Mutating a minibinder against a DUF370 domain-containing protein from Ammonifex

The starting design is a 94-residue minibinder that sits against an Ammonifex DUF370 domain-containing protein using its first helix, part of its fourth helix and its C-terminal tail. All structures and binding changes here are computed, and none has been checked by experiment.

Target sequence: MLVHLGGDVTVHKKEIVAILNSEVGEAPSTKEFLRAMRDEGRLINLAGESKRRSIVITSDKVYITYLSCSALKRRAENLLLED

Starting binder: MSAKELLIELLIYALLYFFTDSKETVRKALAPIFEELSEKIPPSTVKELKKLFKELFKDEKPSSSSLKRFFRFLSELFEENGFSDFVFFFEDEN

Predicted structure:
């Protein structure tokens, strides 16, 4: 249902399109994409000065977070924590 | 460019199209990417990627569902080739 992305921000699981590793963020095309999102007011940096570990793509906004892809994937795949 | 890097480029251009009105720029970038991919991955896989990308561009504004279908296929390719730590997403349960 809700997925915590860091910085007291949560999004609905249904809004998540993809969760990308920060290594994807190193490509020039990715930097161009993030710049475009920032210019449109759609880029939310939750990492601040912390290490950028993941980029979360939602249907509306793009979030940069200090949480790892594996941590986010676990949260998104099991929002009800059925284990 | 490796197959992994080319697939990442496809992902980013799909996002650029989804979030911006960059259709012509994206189309011009895709041709060399698909040409190079056809040298590195099976032709049937390239054909399916082209099909999914075409579906993404089908409407005036791409839907989040078409983007999710494209990314699901990419995620499966990444898993099959050992790239799963770089790109992932999950299906909507409803």

Along binder helix 1, E9 hydrogen-bonds to target S29, I12 rests on target S29 and T30, and L15, L16 and F19 gather around target F33. Helix 4 covers target V17. In the tail, binder F86 and F88 pair backbone to backbone with target N21 and I19, while F90 lies among target K13, I16, I19, A76 and E77. This design is the current lead at the outset. All mutations are in the binder, and each variant is compared with the lead it comes from.

The first variant carries K68D and F88Y, and predicted binding is essentially unchanged. D68 gives up the lysine's contacts with target K14 and V17, while Y88 keeps the backbone bond to target I19 and trades C69 for A76. The lysine's contacts may be dispensable, although the two changes could offset each other. Neither is kept.

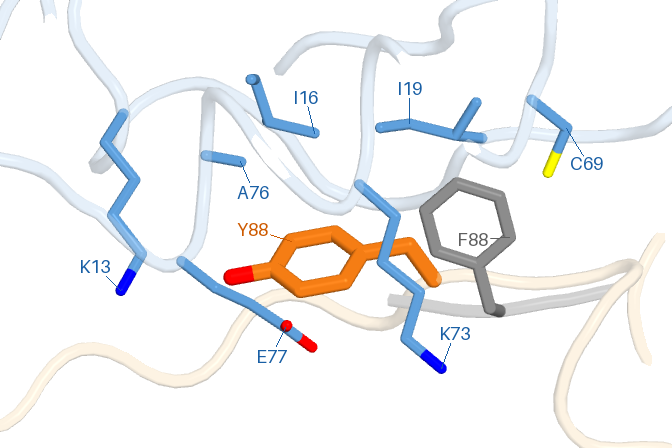
F88Y near target I19, C69, K73 and A76, with the old side chain gray, the new one orange and target residues blue. Each close-up shows one of several predicted models, with close polar atoms joined by dashes; the text counts only contacts that most of the models share.

With F19M, F71L, F86L and F88V, the modelled interaction gets much stronger. M19 stays on target F33, M37 and I57 and bonds to R42 through its backbone. L86 adds target V24, V88 retains I19 and K73, and L71 only grazes the target. Binder K4 also gains a salt bridge to target E23. Removing four rigid rings may let the surfaces settle together, though no single mutation can be credited. This becomes the current lead.

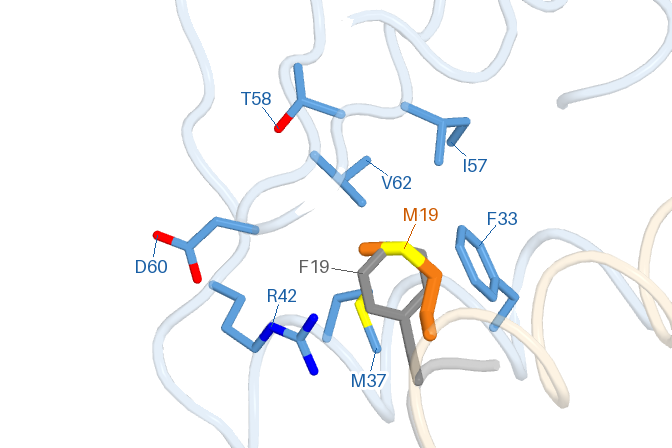
F19M among target F33, M37, R42 and I57.

Combining E9D, Y13R, L71S and V88I is predicted to destabilize the complex greatly. R13 gains a salt bridge to target E32 and D9 still bonds to S29, but I88 stops packing against target I19 and S71 loses even the leucine's faint contact. Helix 1 also sheds contacts with target L20 and I57, and the new charge pair apparently cannot make up for the lost packing.

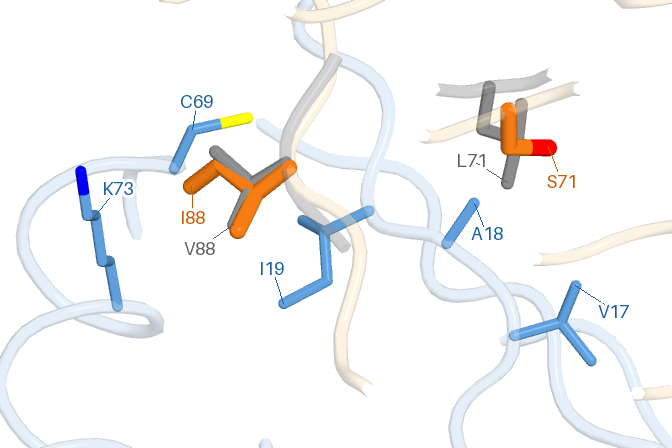
V88I and L71S beside target V17, A18, I19 and K73.

The variant with K4Y, L15M, M19T and E93V is predicted to bind far worse. Y4 cannot form the salt bridge to target E23, and of the methionine's target partners T19 keeps only M37. Threonine is probably too short to span this patch. The whole binder also shifts, which makes individual effects hard to separate.

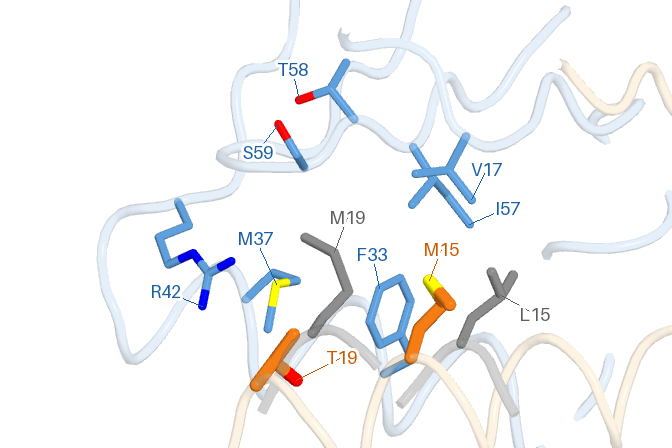
M19T and L15M near target V17, F33, M37 and I57.

K4L, L11I, V88A and E93R together make the modelled interaction much weaker. The salt bridge to target E23 disappears, and A88 keeps its backbone bond to target I19 but no longer packs against it, plausibly because a methyl group lacks the reach. I11 and R93 add no lasting contact.

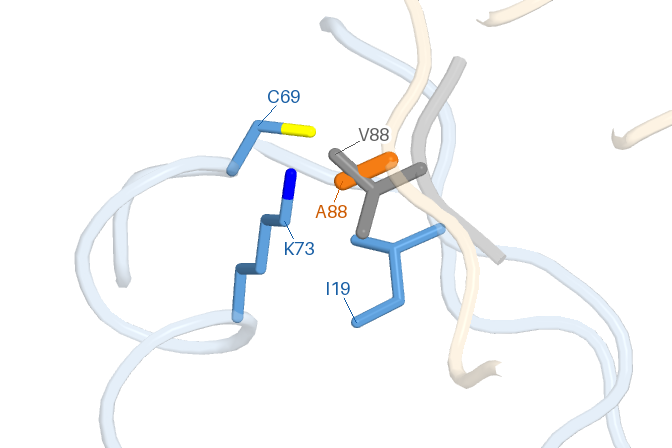
V88A beside target I19, C69 and K73.

Pairing L11I with L86Y gives far worse predicted binding. Y86 adds a hydrogen bond to target E23, but binder K4 loses its salt bridge to that residue, and helix 1 loses packing against target L20 and V17. The ring may compete with the lysine, though the branched I11 could also disturb the helix.

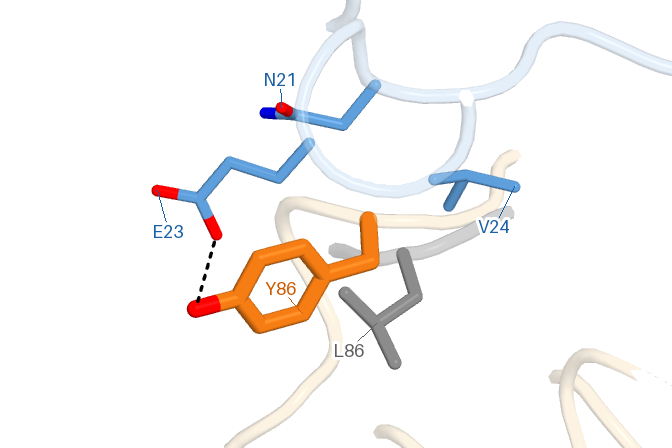
L86Y beside target N21, E23 and V24.

Next come E9D and L15I, which are predicted to stabilize the complex. D9 preserves the hydrogen bond to target S29, while I15 keeps target L20 and F33 and adds I57. Binder L67 also regains target V17. Isoleucine branches closer to the backbone than leucine, a shape that may fit this nonpolar patch better. Both mutations go into the current lead.

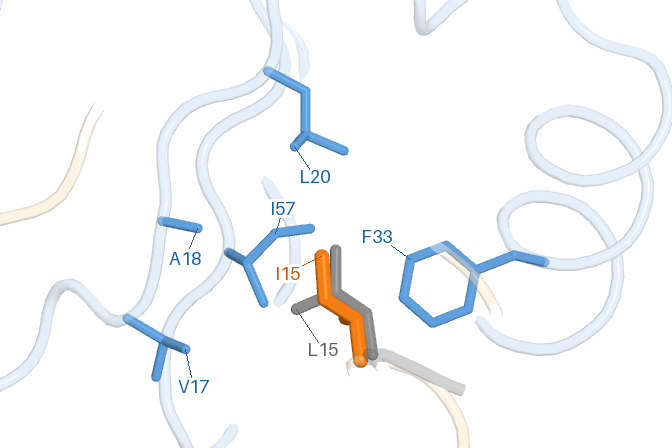
L15I among target L20, F33 and I57.

With K4Q, I12D, S84Y and N94F, the modelled interaction weakens sharply. D12 hydrogen-bonds to target S29 and T30 but leaves F33, Q4 drops the salt bridge to target E23, and neither new aromatic finds a steady partner. Partly burying a carboxylate may cost more than its hydrogen bonds return.

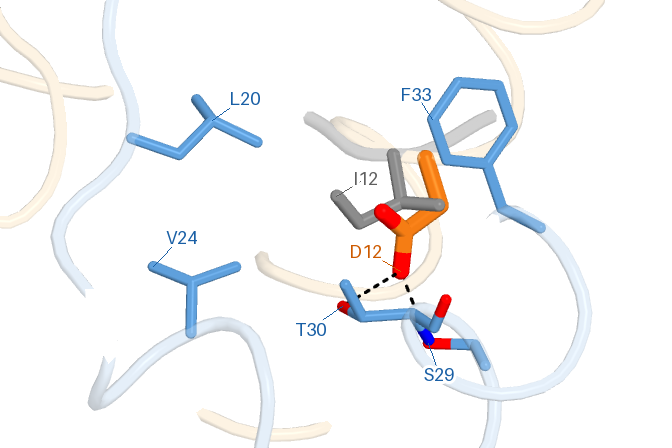
I12D near target S29, T30 and F33.

A variant carrying L11V, I15L, L16K and N94D is predicted to bind worse. The shorter V11 only brushes target L20, and L15 holds target I57 but loses L20 and F33. K16 still lies against target F33, bringing a charge near a nonpolar patch. Thinner packing along helix 1 is a likely cause.

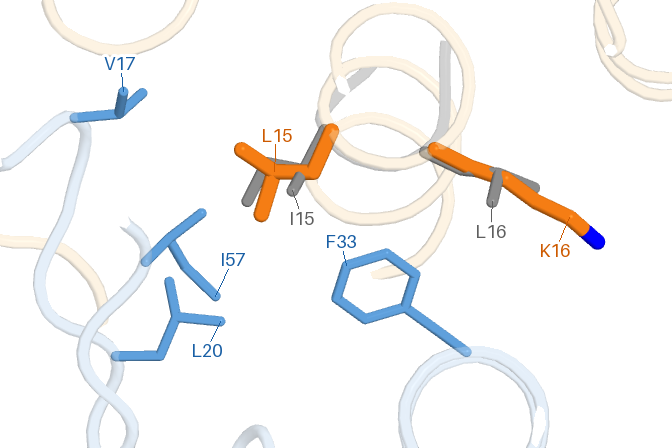
I15L and L16K near target L20, F33 and I57.

Introducing I15V, T20S, L67E and F90L weakens the modelled interaction. V15 no longer reaches target L20, and E67 loses target V17. L90 keeps the phenylalanine's target partners apart from I19. Several small losses of nonpolar contact may be adding up.

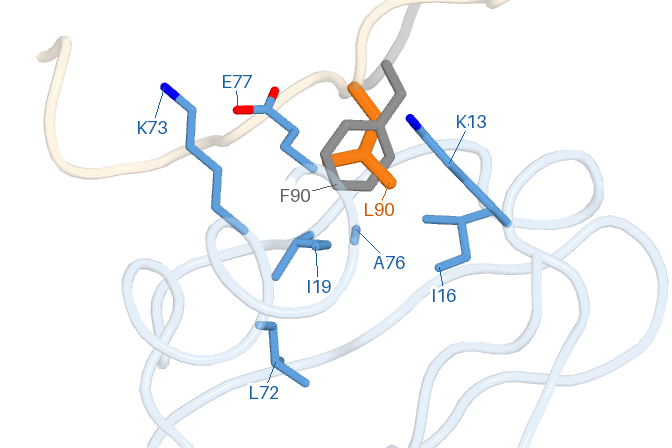
F90L among target K13, I16, I19, K73 and A76.

L11W, M19E, L67V and N94D are predicted to destabilize the complex severely. The binder cannot be placed reliably, so there are no new contacts to interpret. A charge where M19 met target F33 and M37, or a bulky ring against target L20, could each be responsible.

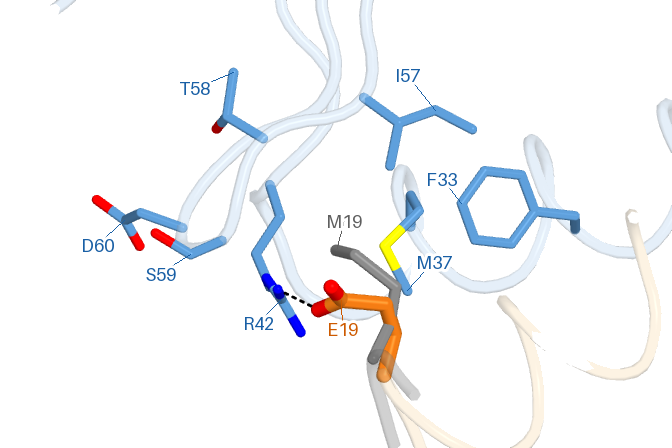
M19E shown with target F33, M37, R42 and I57.

For I12L, L71S, D85M and L86K, predicted binding is far worse. Here too the binder's position is uncertain. In the current lead, D85 and L86 both bond to target N21 through their backbones, so a disturbed tail is possible, but contacts cannot settle the question.

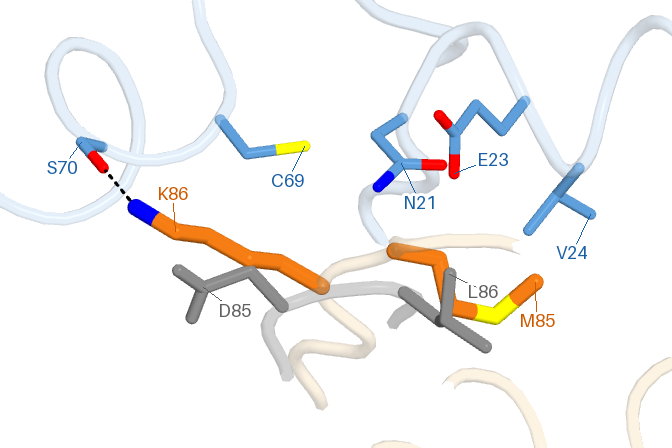
L86K and D85M shown with target N21, E23 and V24.

The combination of I12T, L16A, F89V and F90L is predicted to bind better. T12 loses target F33 but stays on S29 and T30 and hydrogen-bonds to T30, without the charge that aspartate brought. A16 still meets target F33, V89 remains marginal, and L90 keeps all the phenylalanine's partners. The neutral hydrogen bond is a plausible contributor, though its effect is not isolated. This is now the current lead, and it includes F90L, which earlier belonged to a losing set.

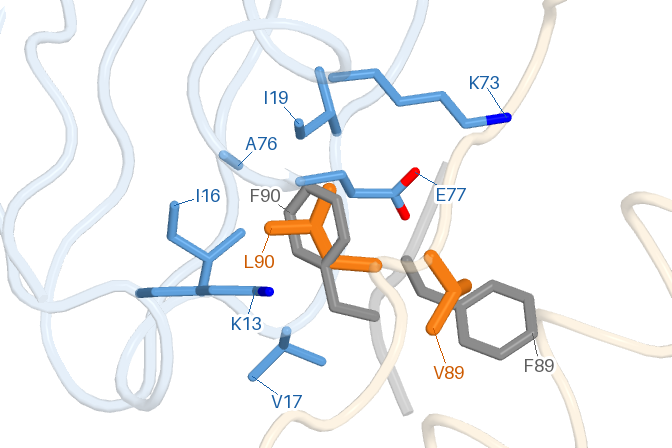
F90L and F89V near target K13, I16, V17, I19 and A76.

With K4T, A16T, M19Q and K68Y, the modelled interaction gets much weaker. Q19 adds hydrogen bonds to target R42 and the backbone of T58, but leaves K61 and V62. Meanwhile T4 loses the salt bridge to target E23, T16 scarcely meets target F33, and Y68 comes off target V17. Again, new polar bonds seem a poor exchange for what is lost.

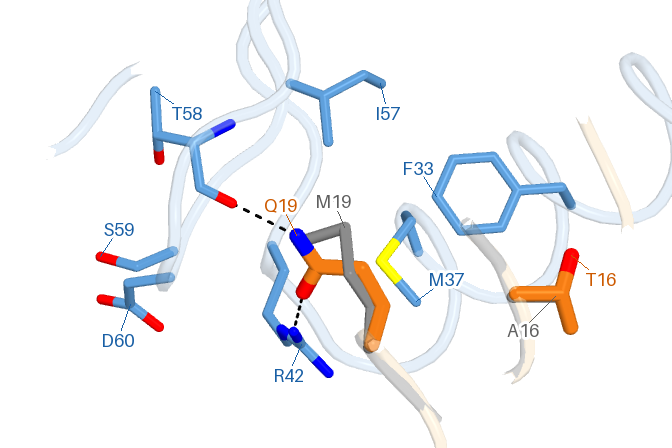
M19Q and A16T near target F33, R42, I57 and T58.

I15L, L86H, V88L and E93I yield a variant predicted to bind much worse. L15 loses target L20, and I93 gives up target K13. H86 hydrogen-bonds to target N21 and E23 and L88 packs against I19, but binder A16 and L90 lose target F33 and K73 respectively. Such mixed changes point to no single cause.

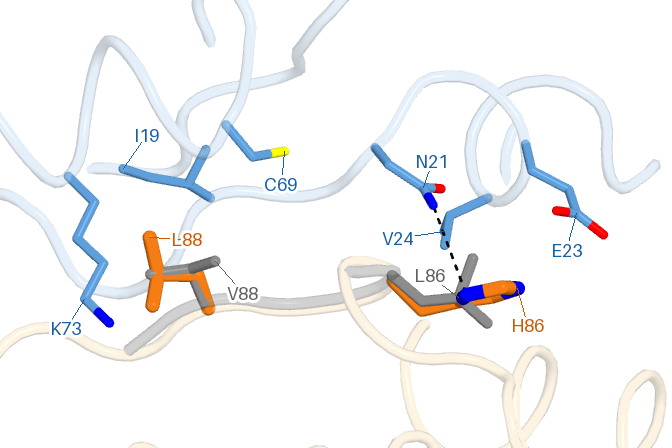
L86H and V88L beside target I19, N21, E23 and K73.

Together, L11N and L86R are predicted to destabilize the complex. R86 keeps the leucine's contacts and adds a salt bridge to target E23, but N11 only skims target L20 and binder L90 loses target I19. Placing a polar amide at a nonpolar contact may outweigh the added charge pair.

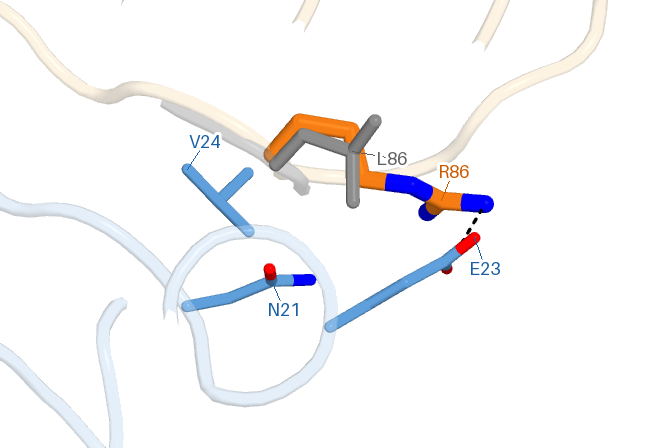
L86R beside target N21, E23 and V24.

D9P, L90A, E91L and E93P leave the modelled interaction far weaker. Of the target residues that surrounded L90, A90 contacts only I16. P9 loses the hydrogen bond to target S29 and may distort helix 1. L91 removes a like-charge approach to target E77, but the backbone bond to it goes as well.

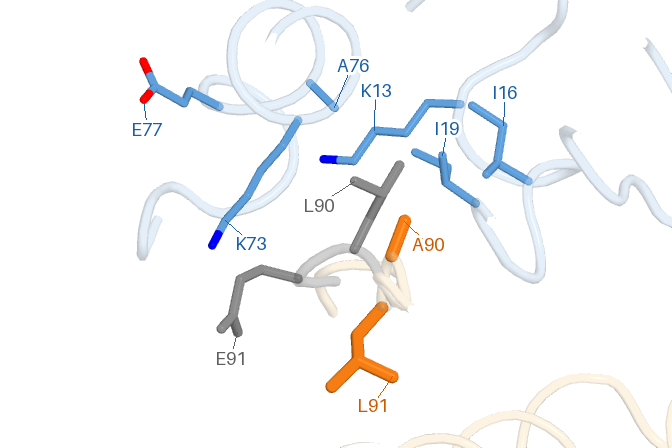
L90A and E91L near target K13, I16, A76 and E77.

The variant with D9N, L71F, V89I and E93R is predicted to bind worse. N9 keeps the bond to target S29, and F71 and I89 both gain packing against target A18. However, R93 leaves target K13 and binder K68 leaves target V17. Repulsion between the new arginine and target K13 is one possible explanation.

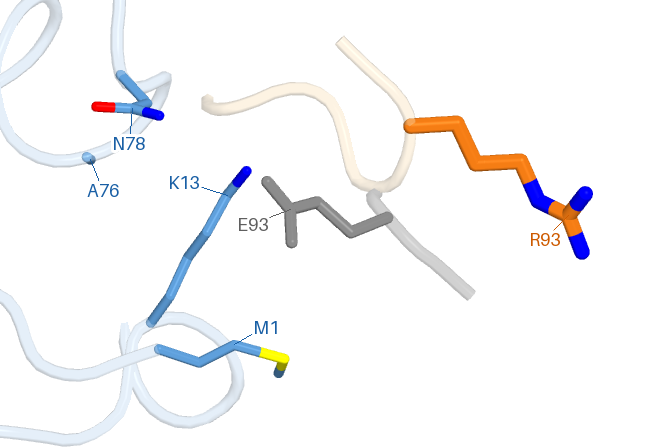
E93R shown with target M1, K13, A76 and N78.

With I15L, F18W, L71S and L90K, predicted binding falls steeply. K90 abandons the leucine's pocket and only grazes target K13, while L15 again loses target L20. W18 adds target T58, apparently too little to compensate. A nonpolar pocket flanked by target K13 and K73 is probably a poor home for another lysine.

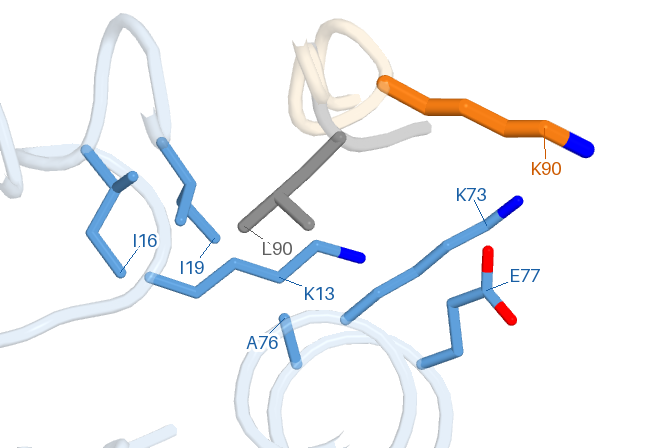
L90K shown with target K13, I16, I19 and K73.

The best design overall is therefore the lead formed by I12T, L16A, F89V and F90L, which also carries E9D, L15I, F19M, F71L, F86L and F88V. It is predicted to bind far better than the start, and its interface is modelled with confidence.

Final binder: MSAKELLIDLLTYAIAYFMTDSKETVRKALAPIFEELSEKIPPSTVKELKKLFKELFKDEKPSSSSLKRFLRFLSELFEENGFSDLVVVLEDEN

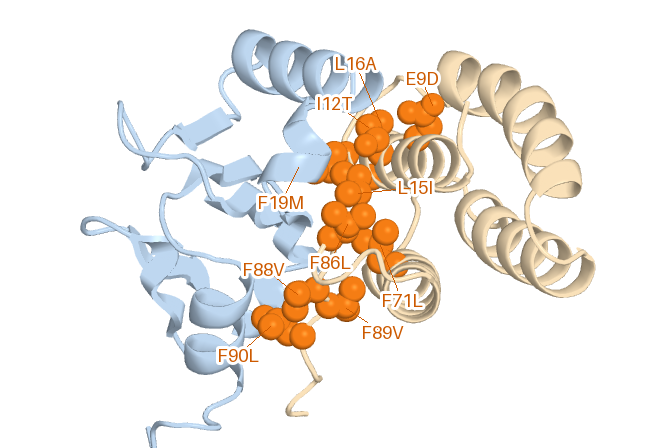
The whole final complex, with the target pale blue, the binder pale orange and side chains that differ from the start as orange spheres.

On helix 1, the predictions favor medium-sized nonpolar side chains: leucine at binder position 11 against target L20, isoleucine at 15 across target L20, F33 and I57, and a flexible methionine at 19. Alanine appears sufficient at 16. Around that core they favor a few well-placed polar groups, with binder K4 paired to target E23, D9 to target S29 and T12 to target T30. Every variant that replaces K4 is predicted to bind far worse, although these preferences are all inferred from mutations made in groups.

In the tail, the predictions favor backbone pairing with target N21 and I19, carried by leucine at binder position 86 and valine at 88, with leucine or phenylalanine at 90 filling the pocket by target I16 and A76. Helix 4 seems to matter less. They disfavor polar or charged residues at binder positions 11 and 19, a charge at 12, alanine at 88 or 90, and lysine at 90. Above all, they argue against gaining a hydrogen bond or salt bridge at the expense of the packing around target L20.